Mutational analysis of a minibinder designed against Thoeris ThsB

The target was the bacterial Thoeris protein ThsB, a TIR-like domain-containing protein.

Target sequence: MNYRNGNYSAFYVSEPFDEYSLGARQAHDFCYYSLLGAWKKKDSNFPFIDSHNKTYSVRDGSDWEGTLKPRLHKRLMNSKNIILFLSSITKESRALREELQYGIGVLRLPVIVVYPELENTNIVDSSRRDFSSSVKRLWDNLPIFKKMMNAVPTIHVPFKKDLIARALSDEEFTVQSESRPGAYFYSI

Starting minibinder sequence: MSYEDLTEEEKAERLLRRLREVLREVEEAERRIDAGEDLEDVKRDLFRAMDDWNEAVNEGNEARLYIEEVEEVFRKMIRVRNKLILLAEEEKQ

The two are predicted to dock like this:
């Protein structure tokens, strides 16, 4: 059985981490992940396979080594890629650093990078050969990702349902693919 | 009476009611921005409204419940958030 089938959603959660209140008070980027879930509930053909399996929650990072870290590792090991939400408020929390270090550094998971604040025409510059200054500025908010992103294939999309669905269905951005590491974008 | 005791219609009405409250708070936040109120105060209230949206939507997702107001309120919520963040950055320069 191949259980490396999930999409692991990675997003900034402010600290102190409280998983019980995760969606309520501490995780402003969480709303984008929540909308993916809503799209899947609306349409079972939406190609999101959520690795988080919301079957339980644990509290804050006082149990980091015994519970939270092993859980996120296990979820990453069952995933075929990472969906990273990267916005102007994204910062390197302990959990996000670990997701990226383990998911990219150890597991070599490709990354679908979703930019909730950008339109499709804002992903690339006017030459259409390079990423826009807006995208590059956002990478600076997450230095560990910027450092590691070229070790795997990464696909960069705005927060648009059809483009996210395309990326989620794209076999070139799965751990099984032979795609060359590096940063990609879709043609408009 | 617990959430699980609600009918599907009652769950949908609860979700709608919560989303309408978020919408009201988002619209109020935008008015406060336009009126020149302190952006840090508006940010605190807007982010609380965003947390309320998250709680409402996650509750509905667990119940396999979707209504169109989920995405409609989301779009307005994010537009106002982005407006606030841009203005707050301009004030720091």
């Amino acid at each position: 059985m191949n259980y490396r089938n999930g999409n692991y959603s990675a997003f900034y959660v402010s600290e102190p981490f409280d998983e019980y209140s995760l969606g309520a008070r501490q995780a402003h980027d969480f709303c984008y992940y929540s909308l993916l879930g809503a799209w899947k509930k609306k349409d079972s053909n939406f190609p999101f396979i959520d690795s988080h399996n919301k079957t339980y929650s644990v509290r804050d990072g006082s149990d980091w080594e015994g519970t939270l870290k092993p859980r996120l590792h296990k979820r990453l090991m069952n995933s075929k890629n990472i969906i990273l939400f990267l916005s102007s408020i994204t910062k390197e929390s302990r959990a996000l650093r670990e997701e990226l270090q383990y998911g990219i550094g150890v597991l070599r998971l490709p990354v679908i990078v979703v930019y909730p604040e950008l339109e499709n025409t804002n992903i690339v510059d006017s030459s259409r050969r390079d990423f826009s200054s807006s995208v590059k500025r956002l990478w600076d908010n997450l230095p560990i990702f910027k450092k590691m992103m070229n070790a795997v294939p990464t696909i960069h999309v705005p927060f648009k349902k059809d483009l996210i669905a395309r990326a989620l269905s794209d076999e070139e951005f799965t751990v099984q693919s032979e795609s060359r590491p590096g940063a990609y974008f879709y043609s408009i | 009476m617990s959430y699980e005791d609600l009918t599907e219609e009652e769950k949908a009405e609860r979700l709608l009611r919560r989303l309408r409250e978020v919408l009201r708070e988002v619209e109020e936040a935008e008015r406060r921005i336009d009126a020149g109120e302190d952006l840090e105060d508006v940010k605190r209230d807007l982010f609380r409204a965003m947390d309320d949206w998250n709680e409402a939507v996650n509750e509905g997702n667990e119940a396999r419940l979707y209504i169109e107001e989920v995405e409609e309120v989301f779009r307005k919520m994010i537009r106002v958030r982005n407006k606030l963040i841009l203005l707050a950055e301009e004030e720091k320069q």

All structures, and all gains, losses and neutral results, were computed rather than measured.

1. N58Y+E62R was predicted to bind more weakly than the starting design, which remained the incumbent. In binder helix 2, N58 had rested against target F30 and hydrogen-bonded to S34. The tyrosine stayed against F30 but exchanged the S34 bond for bonding and packing with target E19. Loop position 62 reversed its charge while remaining peripheral, brushing target Y20 instead of K54. New packing elsewhere, on target L22 and E117, did not offset the decline, which could not be assigned to either mutation.

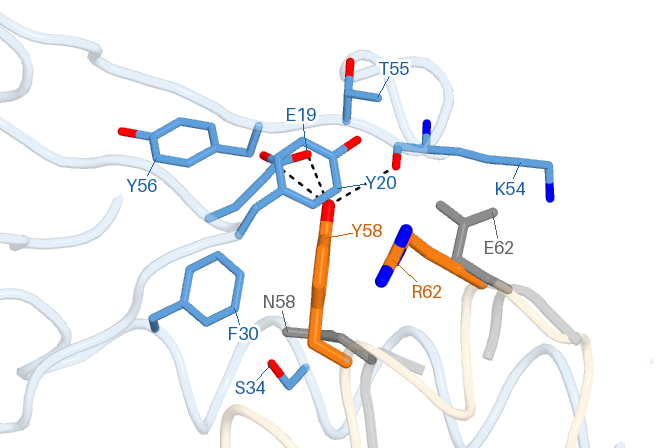
N58Y+E62R, with old side chains in gray, new ones in orange, and target residues including E19, Y20, F30 and S34 in blue. Only one of the repeated predictions is pictured each time, with dashes for its possible hydrogen bonds; only those that persist from model to model count as bonds in the text.

2. R81K left predicted binding about the same, and the starting design was kept. The helix 3 arginine had formed a salt bridge with target E117 and lain against I89. Lysine preserved the bridge and traded the I89 contact for a hydrogen bond to target Y32, suggesting that either long, positively charged side chain suited this site.

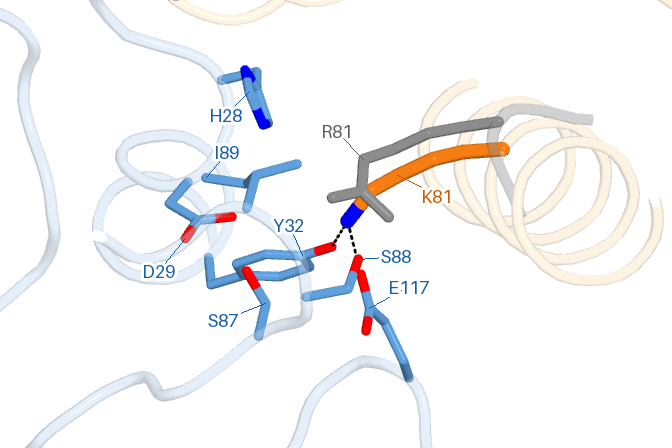
R81K beside target Y32, I89 and E117.

3. With N54H+E71I, the modelled interaction became far weaker, and both mutations were discarded. Binder N54, in helix 2, had packed against target F30 and C31, while E71, in helix 3, had hydrogen-bonded to target W39. The variant could not be placed reliably on the target, so its contacts were unknown. An isoleucine side chain cannot accept a hydrogen bond, and histidine is bulkier than asparagine, so either change might have been responsible.

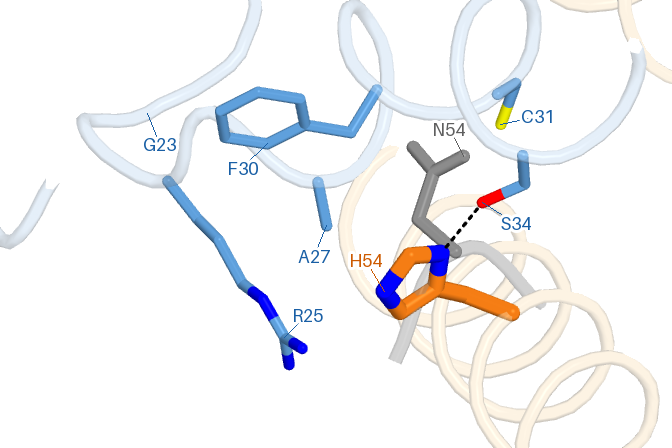
N54H with target F30, C31 and S34.

4. W53I+V70L was predicted to bind worse and was not retained. The large ring of W53, in binder helix 2, had covered target C31, S34 and L35, whereas isoleucine made no lasting contact. In helix 3, L70 packed against target L35, which the shorter valine had only grazed. The binder shifted, losing hydrogen bonds to target S34, and its Y66 replaced E71 as the partner of target W39. Lost aromatic packing was a plausible cause, although the mutations were not tested separately.

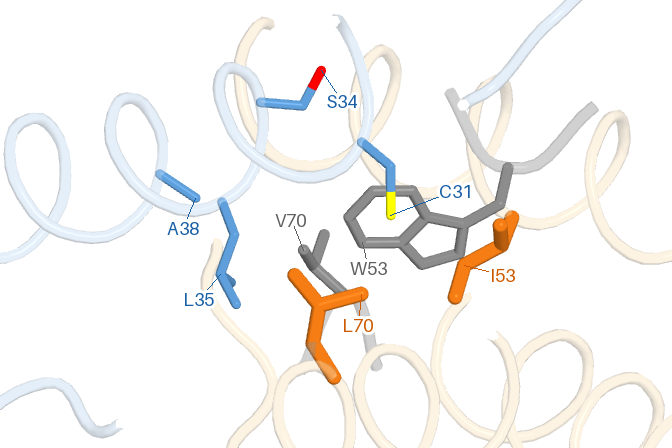
W53I+V70L near target C31, S34, L35 and A38.

5. F47Y+W53F made no appreciable difference to predicted binding, so the incumbent stood. In helix 2, Y47 lay against target H28 as the phenylalanine had, while the smaller ring of F53 retained target L35 but no longer reached C31 or S34. The binder moved, gaining salt bridges from E62 to target K41 and from E71 to target K160, which may have compensated. Hydrogen bonds to target S34 again disappeared, this time without a net penalty, suggesting that they were dispensable.

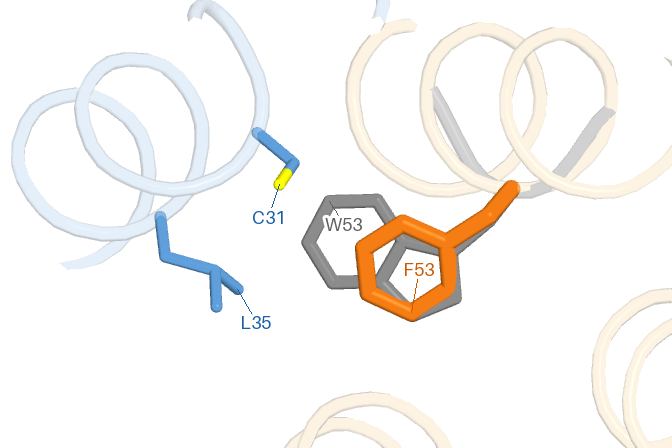
W53F with target C31 and L35, the old binder superimposed on the new pose.

6. F74H+I78M was predicted to bind more tightly and became the incumbent. In helix 3, F74 had packed against target C31, Y32, L35 and F159. Histidine kept all but F159 and added a hydrogen bond to the C31 backbone, which a phenyl ring cannot provide. The longer, flexible M78 reached target C31 as well as Y32, the isoleucine's partner. Binder F47 and M50 also gained packing around target A24, although the hydrogen bonds from N58 and N61 to target S34 were lost. A better fit around C31 probably helped, but the credit belonged to the pair.

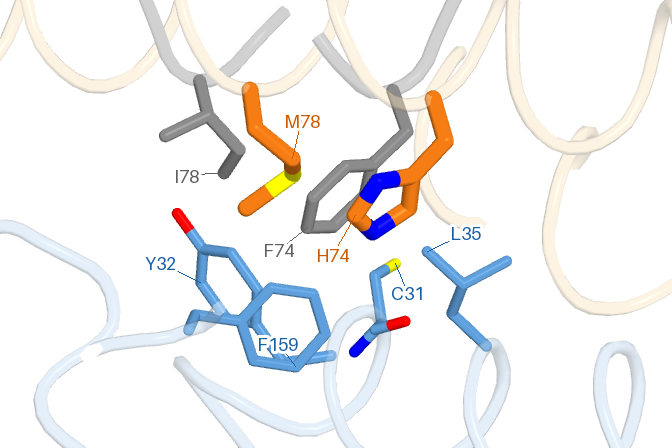
F74H+I78M alongside target C31, Y32, L35 and F159.

7. Adding N61M+M77V made the modelled interaction much weaker, and the pair was dropped. In the binder loop, M61 touched target A38 and K41 just as the asparagine had. In helix 3, however, the short, branched V77 lost the methionine's hold on target C31. The binder shifted, and its D51 lost packing with target G23 and a hydrogen bond to the A24 backbone. A gap beside C31 was a reasonable explanation, though a contribution from N61M could not be excluded.

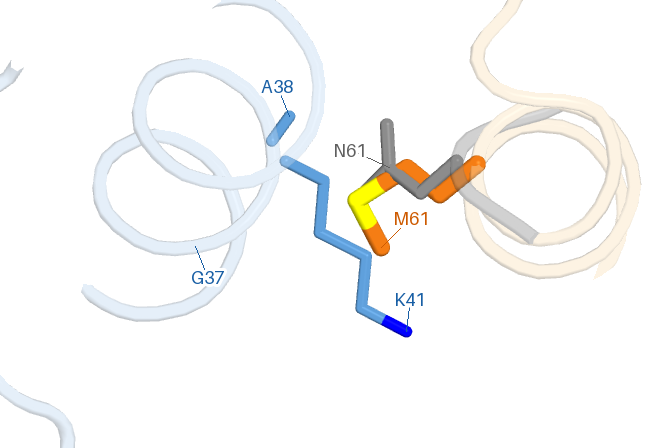
N61M with target G37, A38 and K41, the old binder overlaid on the new pose.

8. K43Q+E71W was predicted to bind far worse, leaving the incumbent in place. Binder K43, in helix 2, had only skimmed target R25, whereas E71 had packed against target L35 and W39 and hydrogen-bonded to the latter. No dependable bound structure emerged for the variant. As in variant 3, a large loss accompanied replacement of E71 by a hydrophobic residue. This suggested that the glutamate mattered, although another mutation was present each time.

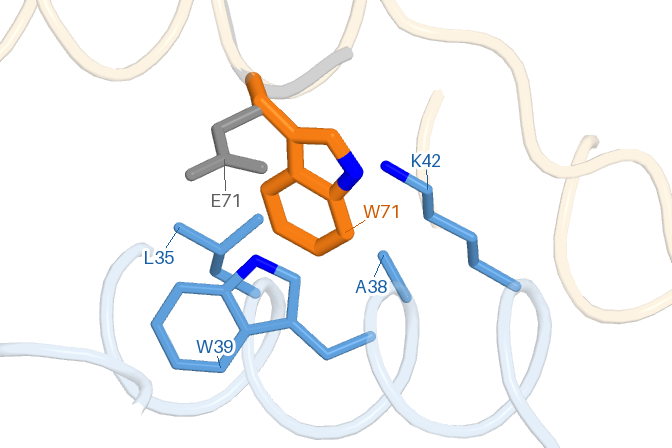
E71W with target L35, A38, W39 and K42, the variant superimposed on the earlier design's pose.

9. M50F weakened the modelled interaction and was set aside. The helix 2 methionine had contacted target A24 and C31, whereas phenylalanine contacted H28 and C31 in a shifted complex. Hydrogen bonds to target S34 returned, but binder F47 lost target R25, and binder D51 lost target G23 and A24. The rigid ring may have been harder to accommodate than the flexible methionine, disturbing its neighbours.

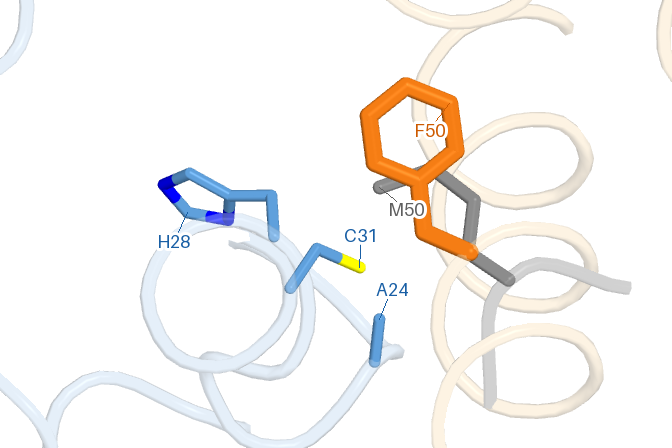
M50F among target A24, H28 and C31.

10. M50Y was predicted to bind much more weakly than the incumbent, so methionine was retained. Tyrosine lay against target H28 instead of A24 and C31. Binder D51 again lost its contacts with target G23 and A24, and H74 lost its hydrogen bond to the target C31 backbone, despite recovered contacts with target S34 and F159. Both aromatic substitutions thus appeared to fit poorly, with the added hydroxyl perhaps causing further disruption around C31.

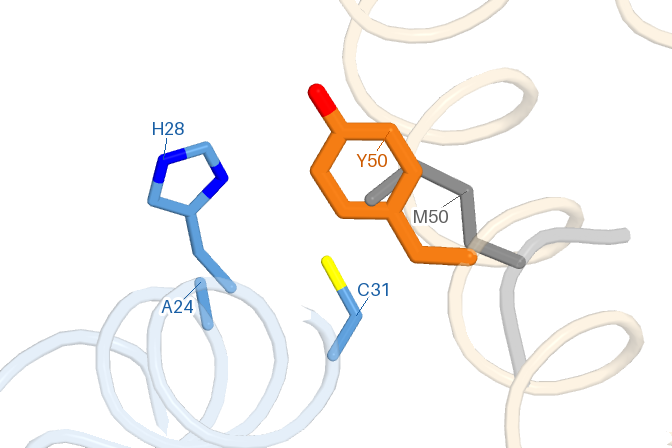
M50Y with target A24, H28 and C31.

11. E62R alone gave worse predicted binding and was not adopted. The loop glutamate had been in marginal contact with target K54, and arginine found no stable partner. Elsewhere, binder D51 lost its packing against target G23. These small changes did not clearly explain the result, although replacing a negative charge with a positive one near a lysine may have been unfavourable. The same mutation might therefore have contributed to the decline in variant 1.

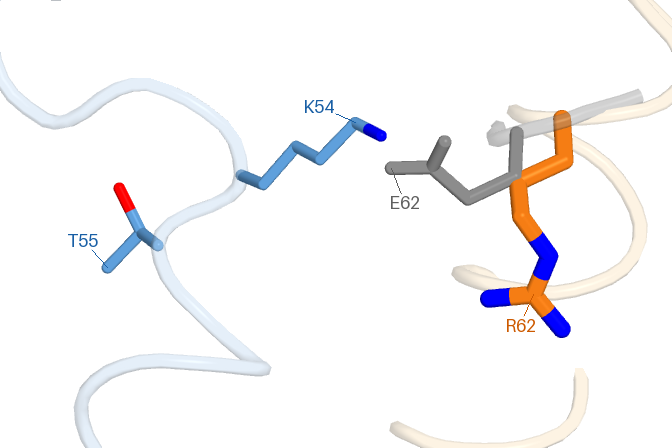
E62R with target K54 and T55.

12. With V57L, the modelled interaction became stronger, and this variant succeeded F74H+I78M as the incumbent while keeping those mutations. The helix 2 valine had only brushed target A38. After the substitution the binder repositioned, and the backbones of L57 and loop residue G60 hydrogen-bonded to target K41. Binder M50 and D51 engaged target H28, while packing with G23 and A24 was lost. Because the new bonds to K41 involved the binder's backbone, the larger side chain probably acted indirectly, by changing how the helix sat.

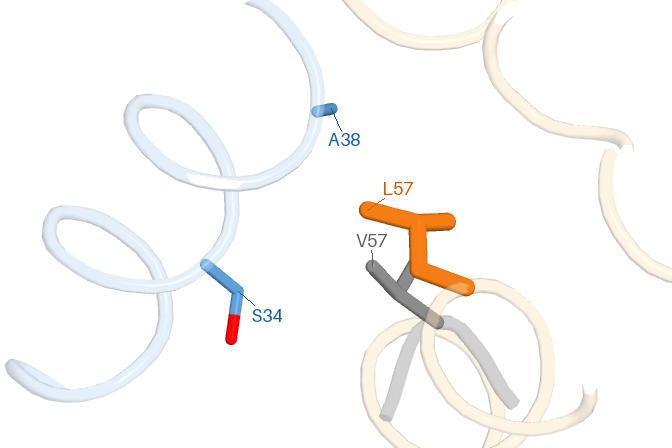
V57L near target S34 and A38.

13. F47H+D51N was predicted to bind worse than the new incumbent and was discarded. Both helix 2 residues had packed against target H28 and hydrogen-bonded to it, F47 through its backbone. H47 made no persistent contact, and N51 kept the packing but lost the hydrogen bond. A smaller, more polar ring and a neutral amide apparently held H28 less well than phenylalanine and aspartate, though their separate effects were unresolved.

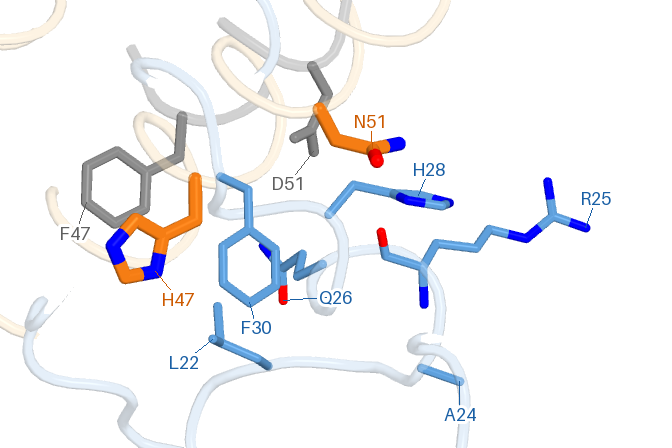
F47H+D51N with target A24, R25, H28 and F30.

14. E89D was essentially neutral for predicted binding, and the incumbent kept its glutamate. Both acidic residues at this helix 3 position formed a salt bridge with target K91. The flexible lysine could presumably accommodate a shorter partner of the same charge.

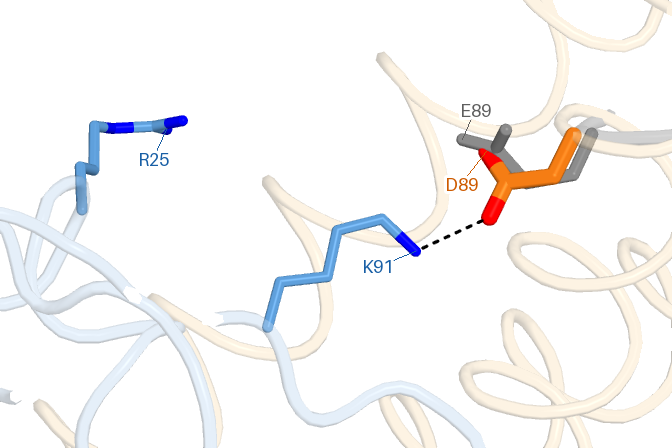
E89D with target R25 and K91.

15. N82R was predicted to bind about as tightly as the incumbent and was not carried forward. The helix 3 asparagine had touched target I89 and hydrogen-bonded to E117. Arginine packed against both, formed salt bridges with target E15 and E117, and hydrogen-bonded to Y32. Neighbouring binder R81 gained a bond to the target E15 backbone but lost its contact with I89. The richer network brought no clear benefit, perhaps because immobilising and desolvating a long, charged side chain offset the gains.

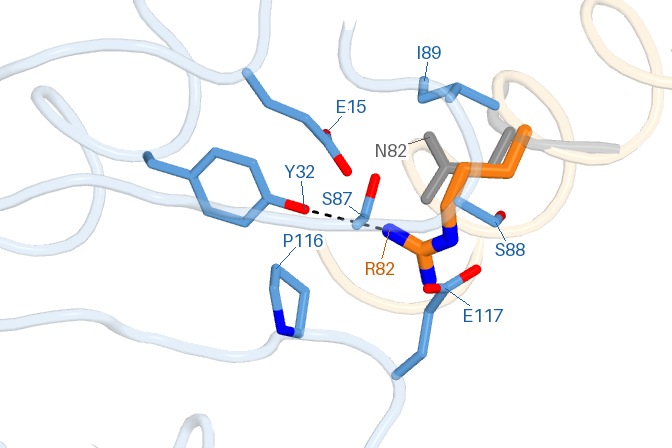
N82R beside target E15, Y32, I89 and E117.

The best design overall was variant 12, which carried V57L+F74H+M78 packing from I78M, that is, V57L+F74H+I78M. It was predicted to bind far better than the starting design, and its interface was modelled with confidence.

Final sequence: MSYEDLTEEEKAERLLRRLREVLREVEEAERRIDAGEDLEDVKRDLFRAMDDWNEALNEGNEARLYIEEVEEVHRKMMRVRNKLILLAEEEKQ

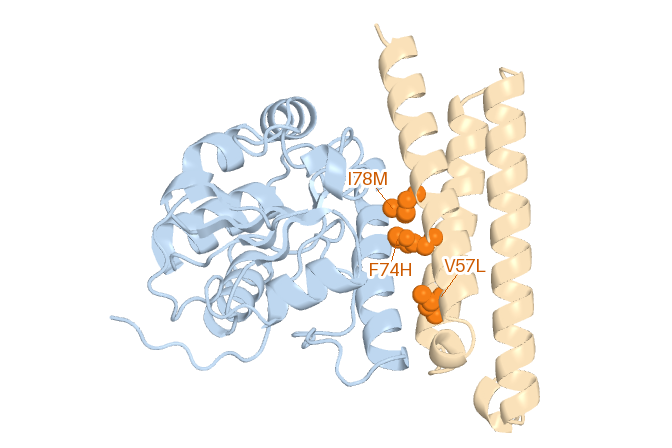
The final complex, with the target in pale blue, the binder in pale orange and side chains differing from the start as orange spheres.

Taken together, the predictions favoured a binder whose helices 2 and 3 closely covered target C31, Y32 and L35. This core used flexible methionines at binder positions 50, 77 and 78, an aromatic residue at 53, and a histidine at 74 that both packed and hydrogen-bonded. Around it, binder F47 and D51 held target H28, N54 engaged target F30 and S34, and E71 bonded to target W39. Leucine at binder position 57 favoured a placement with backbone bonds to target K41. Further along helix 3, binder I85 and L86 covered target I89, and the polar positions were more tolerant: arginine or lysine served at 81, asparagine or arginine at 82, and either acidic residue at 89.

The predictions disfavoured phenylalanine or tyrosine at binder position 50 and arginine at 62. On the less direct evidence of paired mutations, they also argued against hydrophobic replacements for E71, short branched residues at 53 or 77, and loosening the grip on target H28. Added peripheral contacts did not by themselves ensure stronger predicted binding.